Q: A lysine stands among alanines, valines and isoleucines on a helical face of the target, a winged helix-turn-helix transcriptional regulator from Sphingobacterium alkalisoli. The binder is a nanobody, numbered sequentially along its chain.

Target: MALYLTRSKTSTIIKEGDKEGNSFSINQQAILKAITVNPRITLPELSAIVGINESNIQKNVKKLRDVGKISRVGPARGGYWKIID

Starting nanobody: QVQLQESGGGLVQPGGSLRLSCAASGTIAEMIFIGWYRQAPGKERELVASIISPSDKIYAESVEGRFTISRDNVKNTLYLQMNSLKPEDTAMYYCRDGTRGSWGQGTQVTVSS

Predicted structure:
């Protein structure tokens, strides 16, 4: 009788860029390009430009903020996005 | 409002190719953000490929290396060349002008044995 011990890898999908680190998804790339064109773009305007719902925009913007790629400067109304190189 | 009309969908076997076309009534060269989206049954519509003005091209990881987006500014037409098609590429494909928020009607792509 042969018993195979297989170590189950616990797969936790936990972060933006998990595919190999620092790469950005197509939606994140689209958001960054839209911010480059208009740093004062709002989340509804991002939704309209990129063509995905606002909930998905918020999720991707949060991921970009969490990894330090963008930051918000000023208030929610009237502020702007800064892209951090 | 810009009118967009997709064509070129169909039924193909896995590994096959299709070329989608999107005829635009407006000047496609002025569209800052034009691209292809797809929606499979029961799933959210997703961005597949886009040309971001002036000429930057971006692709979803799932199609990179297999799909090629291009445009012809003289014919006012956006293209999606789809090679090495897989069953998971089965979806309704839509063209979209992000500058004006216009969508096409869609063209069905079905990849099945």
């Amino acid at each position: 009788m042969a018993l195979y011990l297989t170590r189950s890898k616990t797969s936790t999908i936990i972060k933006e860029g998990d595919k190999e680190g620092n790469s950005f998804s197509i939606n994140q790339q689209a958001i960054l390009k839209a911010i480059t064109v208009n740093p004062r773009i709002t989340l509804p305007e991002l939704s309209a430009i990129v063509g995905i719902n606002e909930s998905n925009i918020q999720k991707n913007v949060k991921k970009l903020r969490d990894v330090g790629k963008i930051s918000r400067v000023g208030p929610a109304r009237g502020g702007y996005w800064k892209i951090i190189d | 409002q810009v009118q967009l009309q997709e064509s070129g969908g169909g039924l193909v076997q896995p590994g096959g190719s299709l070329r989608l076309s999107c005829a635009a009534s407006g000047t496609i060269a002025e569209m800052i953000f034009i691209g292809w989206y797809r929606q499979a049954p029961g799933k959210e519509r997703e961005l597949v490929a886009s040309i971001i003005s002036p000429s930057d091209k971006i692709y979803a990881e799932s199609v990179e290396g297999r799909f090629t987006i291009s445009r012809d500014n003289v014919k006012n037409t956006l293209y999606l060349q789809m090679n090495s098609l897989k069953p998971e590429d089965t979806a309704m494909y839509y063209c979209r002008d992000g500058t004006r928020g216009s969508w096409g009607q869609g063209t069905q792509v079905t990849v099945s044995s």

How do they meet?

A: That lysine, target K33, forms a salt bridge with binder D56. Binder F33 rests on target A30, I49 and V50, while binder Y37 and R96 hydrogen-bond to the target backbone nearby. All structures and binding changes here come from computation, not measurement.

Q: What happens with binder mutations D56Q and Y59V? D56 pairs with target K33, and Y59 grazes target I26.

A: A large predicted loss, with no reliable pose. Removing the charge opposite K33 may contribute, but the mutations are not separated.

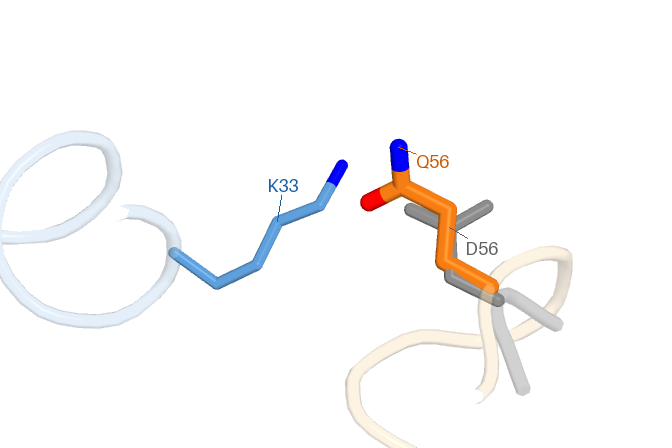
D56Q near target K33, overlaid on the earlier pose, with the old side chain gray, the new one orange and target residues blue. In every panel, a dashed line is a polar contact in that particular model; the description keeps to bonds found in a majority of the models.

Q: And I52F with G98D? Binder I52 lies against target K33, and G98 brushes target A48 and I49.

A: The predicted loss is large, and the binder finds no convincing placement. Phenylalanine may crowd K33, or aspartate may sit poorly beside nonpolar residues.

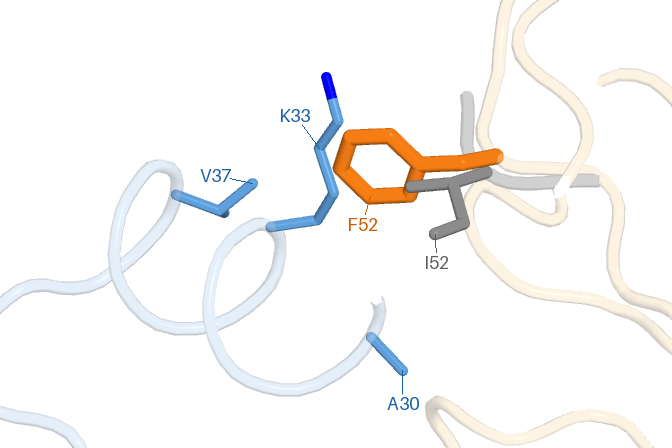
I52F overlaid on the earlier pose, with target A30, K33 and V37.

Q: What about I52V, at that same K33 contact, plus S53M, where the serine has no steady partner?

A: A predicted gain makes this the running best. V52 still meets target K33, and M53 has no lasting contact, so the contacts do not explain the gain.

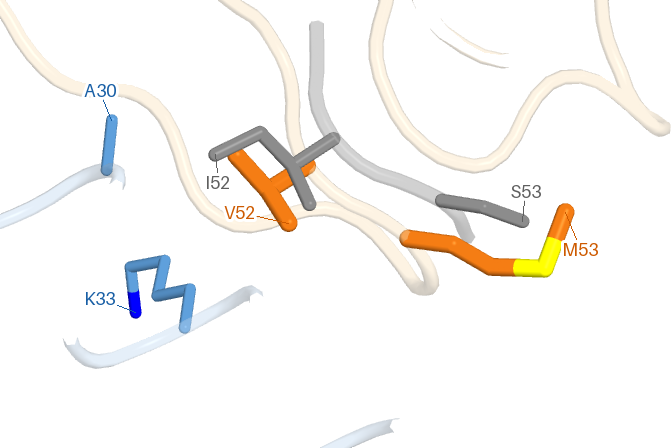
I52V and S53M with target A30 and K33.

Q: Next come I58L and Y59V. Binder I58 covers target I26, Q29, A30 and K33, while Y59 skims I26 and Q29.

A: Both are carried forward on a predicted gain. L58 keeps I26, Q29 and A30, V59 lightly touches target I13 and I26, and binder E64 gains a salt bridge with target K15. The pair may let the framework settle closer.

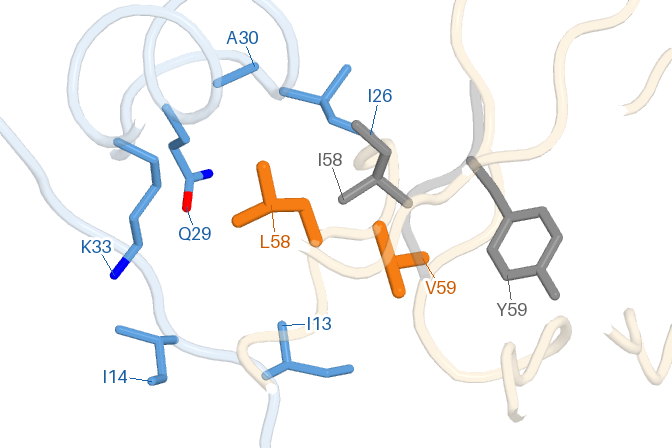
I58L and Y59V with target I13, I26, Q29, A30 and K33.

Q: How do L58Y and V59N fare, replacing the leucine on target I26, Q29 and A30 and the valine near I13 and I26?

A: They bring a large predicted loss and no dependable pose. Tyrosine may be too bulky against the helix, or asparagine too polar beside the isoleucines.

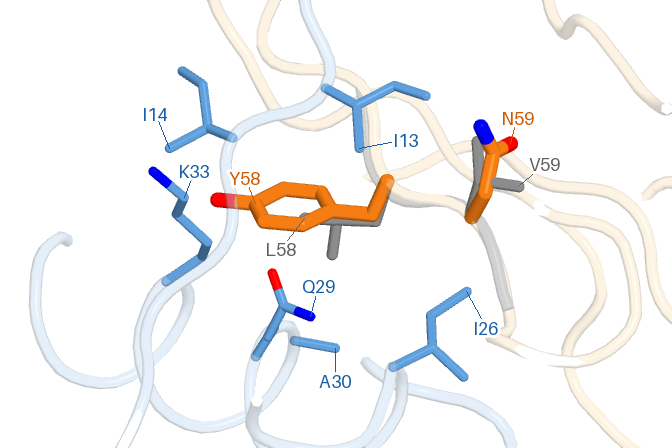
L58Y and V59N overlaid on the earlier pose, with target I13, I26, Q29 and A30.

Q: And F33I with V59I? Binder F33 spans target A30, I49 and V50, and V59 grazes I13 and I26.

A: The result is a large predicted loss. Binder I33 reaches only target I49, although I59 packs against target I13 and binder S55 gains a hydrogen bond to target S11. Isoleucine probably cannot cover the patch as the ring does.

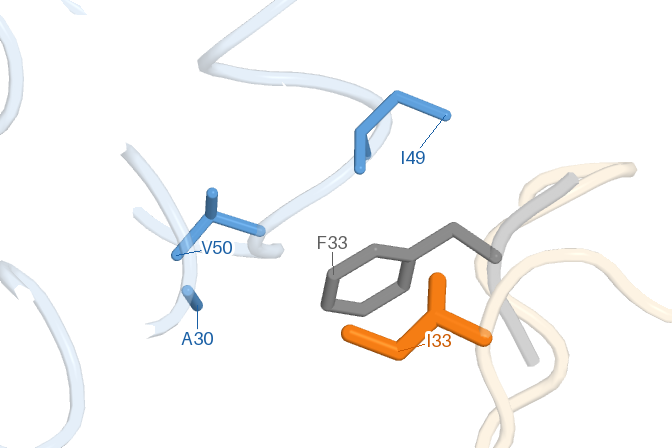
F33I with target A30, I49 and V50.

Q: What of K57A and G98W? Binder K57 skims target S11 through I14, and G98 skims A48 and I49.

A: A large predicted loss. The pose shifts, with A57 making backbone hydrogen bonds to target T12 and I14, and W98 leaning on I49. Binder F33 and Y37 lose their hold on target V50, and R96 loses its bond to I49. The new contacts apparently do not repay that disruption.

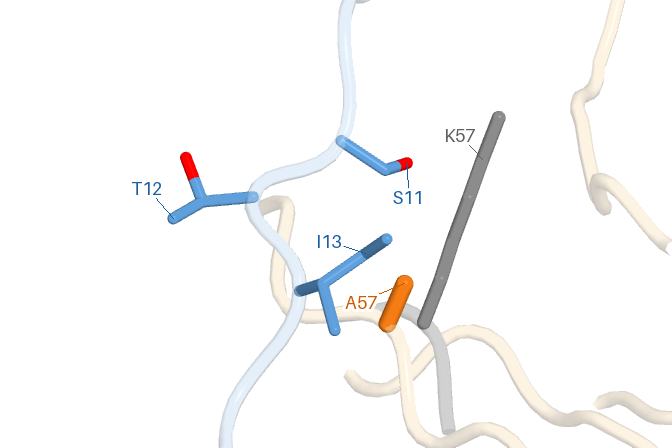
K57A with target S11, T12 and I13.

Q: Suppose F33N replaces the ring on target A30, I49 and V50, and G98I the glycine near A48 and I49?

A: No credible pose emerges, and the predicted loss is large. Asparagine is a poor chemical match for that nonpolar patch, though added bulk at binder position 98 may also matter.

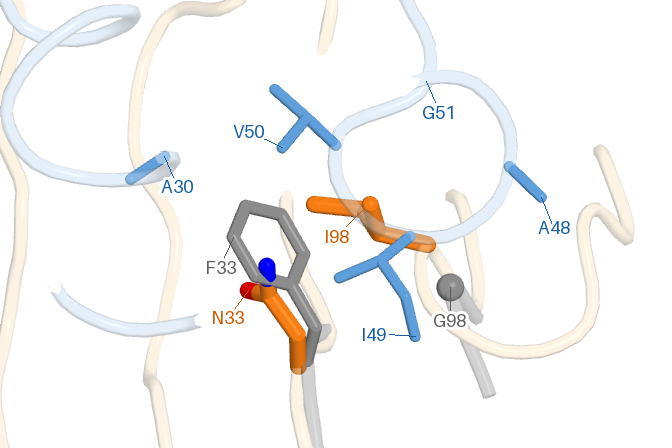
F33N and G98I overlaid on the earlier pose, with target A30, A48, I49 and V50.

Q: And F33T with L58I? Both old residues touch target A30, with F33 also on I49 and V50, and L58 on I26 and Q29.

A: This too is a large predicted loss without a trustworthy pose. Threonine likely leaves the patch underfilled, while the reversal at 58 may add to the cost.

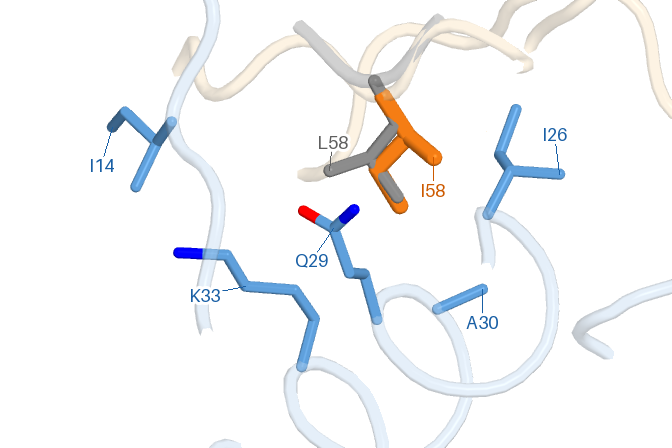
L58I overlaid on the earlier pose, with target I26, Q29, A30 and K33.

Q: How about F33W, on the same patch, with R96M? Binder R96 hydrogen-bonds to the backbone of target A48 and I49 and touches G51.

A: The variant shows a large predicted loss. In a shifted pose, W33 covers target A30, A34 and I49, and binder Y37 moves its hydrogen bond from V50 to I49. M96 touches I49, but its side chain cannot donate hydrogen bonds, which plausibly costs an anchor.

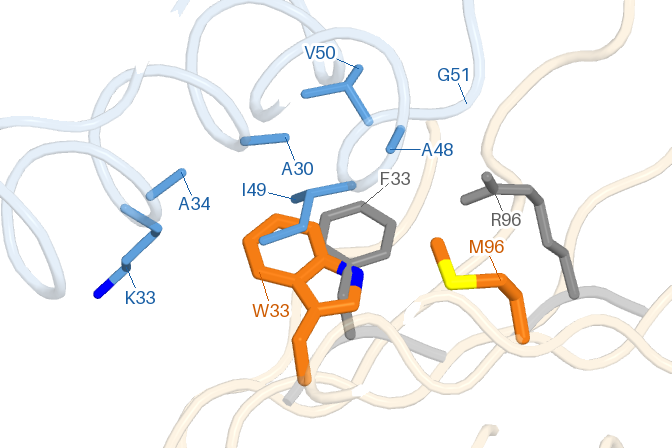
F33W and R96M with target A30, A34, A48, I49 and V50.

Q: And F33W with D56N? The phenylalanine sits on target A30, I49 and V50, while the aspartate pairs with K33 and touches I14.

A: Another large predicted loss, with the placement left uncertain. Tryptophan may overfill the patch, and asparagine cannot form the salt bridge. Either could be responsible.

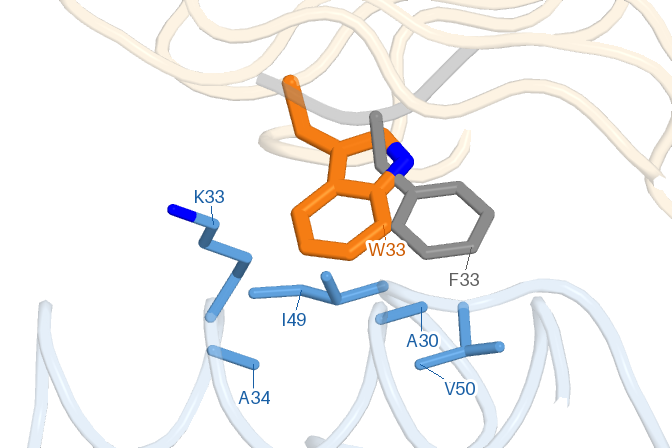
F33W with target A30, K33, A34, I49 and V50.

Q: What does D56Q do alone to that contact with target K33 and I14?

A: It gives a predicted loss. Q56 hydrogen-bonds to K33, but the salt bridge is gone, as is the one between binder E64 and target K15. A neutral amide seems a weaker partner for this lysine than a carboxylate.

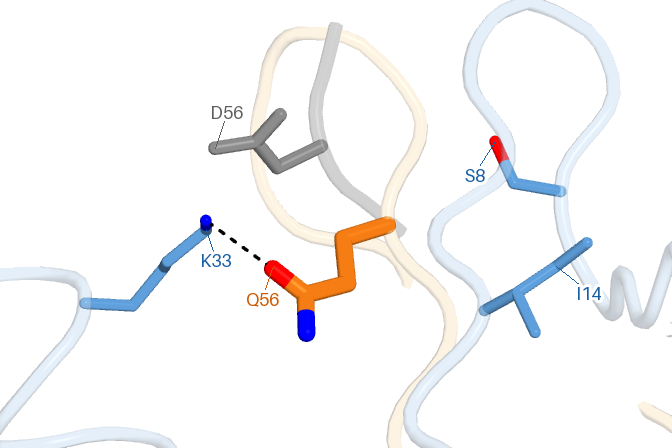
D56Q with target S8, I14 and K33.

Q: And I32F? Binder I32 has no consistent contact with the target.

A: A predicted gain, and it joins the running best. F32 lies on target A34, V37 and I49. The ring probably covers nonpolar surface that isoleucine leaves open, extending the patch beside binder F33.

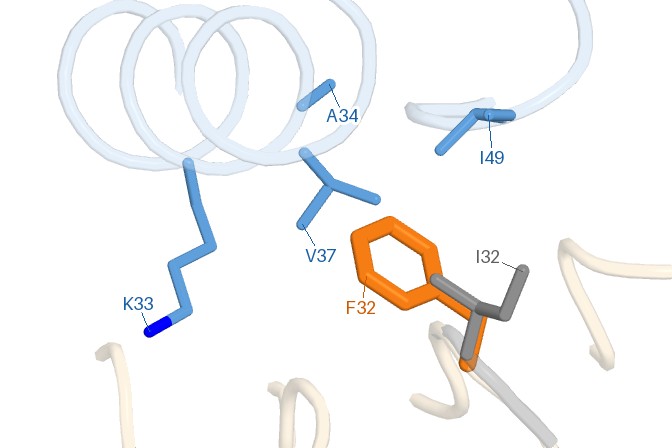
I32F with target K33, A34, V37 and I49.

Q: What about S55R with L58I? Binder S55 brushes target T10, and L58 rests on I26, Q29 and A30.

A: Together they produce a predicted loss. R55 finds no stable partner, and I58 adds target K33 to the leucine's contacts, but binder E64 loses its bridge to target K15. That may be the cost, though neither mutation is isolated.

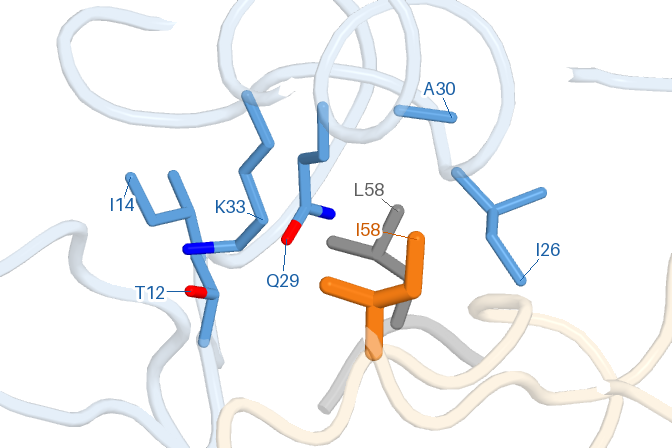
L58I with target I26, Q29, A30 and K33.

Q: And D56N with K57W? Binder D56 bridges to target K33, and K57 grazes I13.

A: Here the predicted loss is large. The pose moves, W57 lies against target I14 and K15, and N56 hydrogen-bonds to K33. The missing charge probably hurts, and the bulky ring may displace the binder.

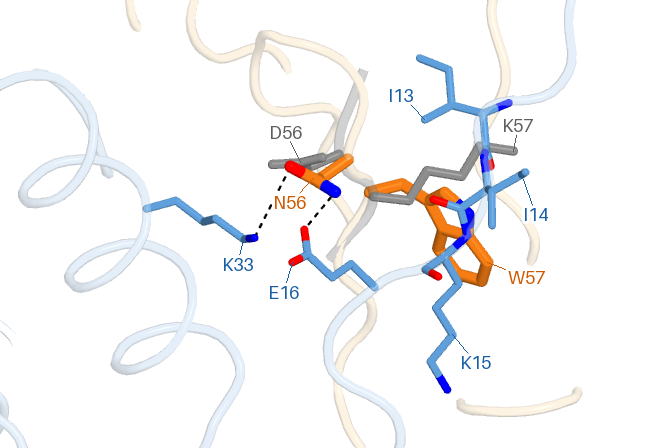
K57W and D56N with target I13, I14, K15 and K33, the old binder overlaid on the new pose.

Q: How do F32T and G98T fare? Binder F32 covers target A34, V37 and I49, and G98 skims A48 and I49.

A: They cause a large predicted loss. T32 makes no steady contact, while T98 presses on target I49. Binder F33 loses target V50, and R96 loses G51 and its bond to I49. Removing the ring likely hurts, and T98 may disturb its neighbours.

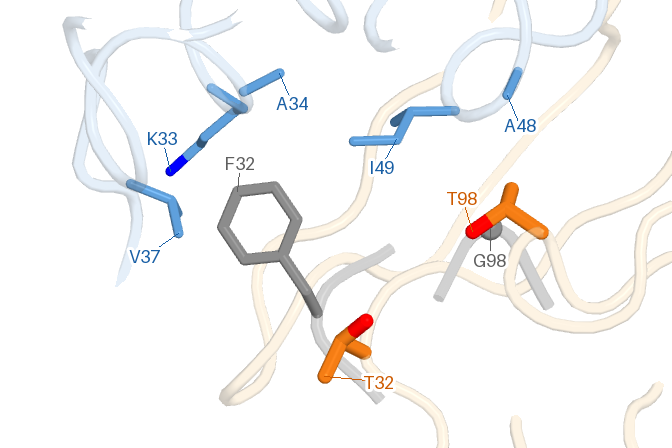
F32T and G98T with target A34, V37, A48 and I49.

Q: Which design comes out best overall?

A: The one carrying I32F, I52V, S53M, I58L and Y59V, a large predicted gain over the start with a confidently modelled interface.

Final nanobody: QVQLQESGGGLVQPGGSLRLSCAASGTIAEMFFIGWYRQAPGKERELVASIVMPSDKLVAESVEGRFTISRDNVKNTLYLQMNSLKPEDTAMYYCRDGTRGSWGQGTQVTVSS

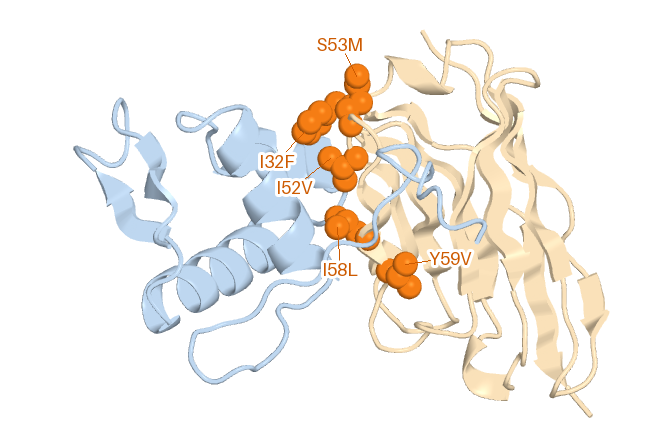
The final complex, target pale blue and binder pale orange, with side chains that differ from the start as orange spheres.

Q: What does this target want from a binder?

A: The predictions favor phenylalanines at binder positions 32 and 33, covering target A30, A34, V37, I49 and V50. They favor a negative charge at 56 opposite target K33, with E64 pairing with target K15. Binder Y37 and R96 supply hydrogen bonds to the backbone of target A48 through V50. Modest aliphatic side chains suit the rest: V52 against target K33, L58 on I26, Q29 and A30, and L47 and A60 on I26.

The predictions disfavor neutral amides at 56. Every variant replacing F33, K57, R96 or G98 also shows a large predicted loss, as do those putting an aromatic ring at 52 or 58. All of those carry a second mutation, so avoiding them is a precaution rather than a rule for each position.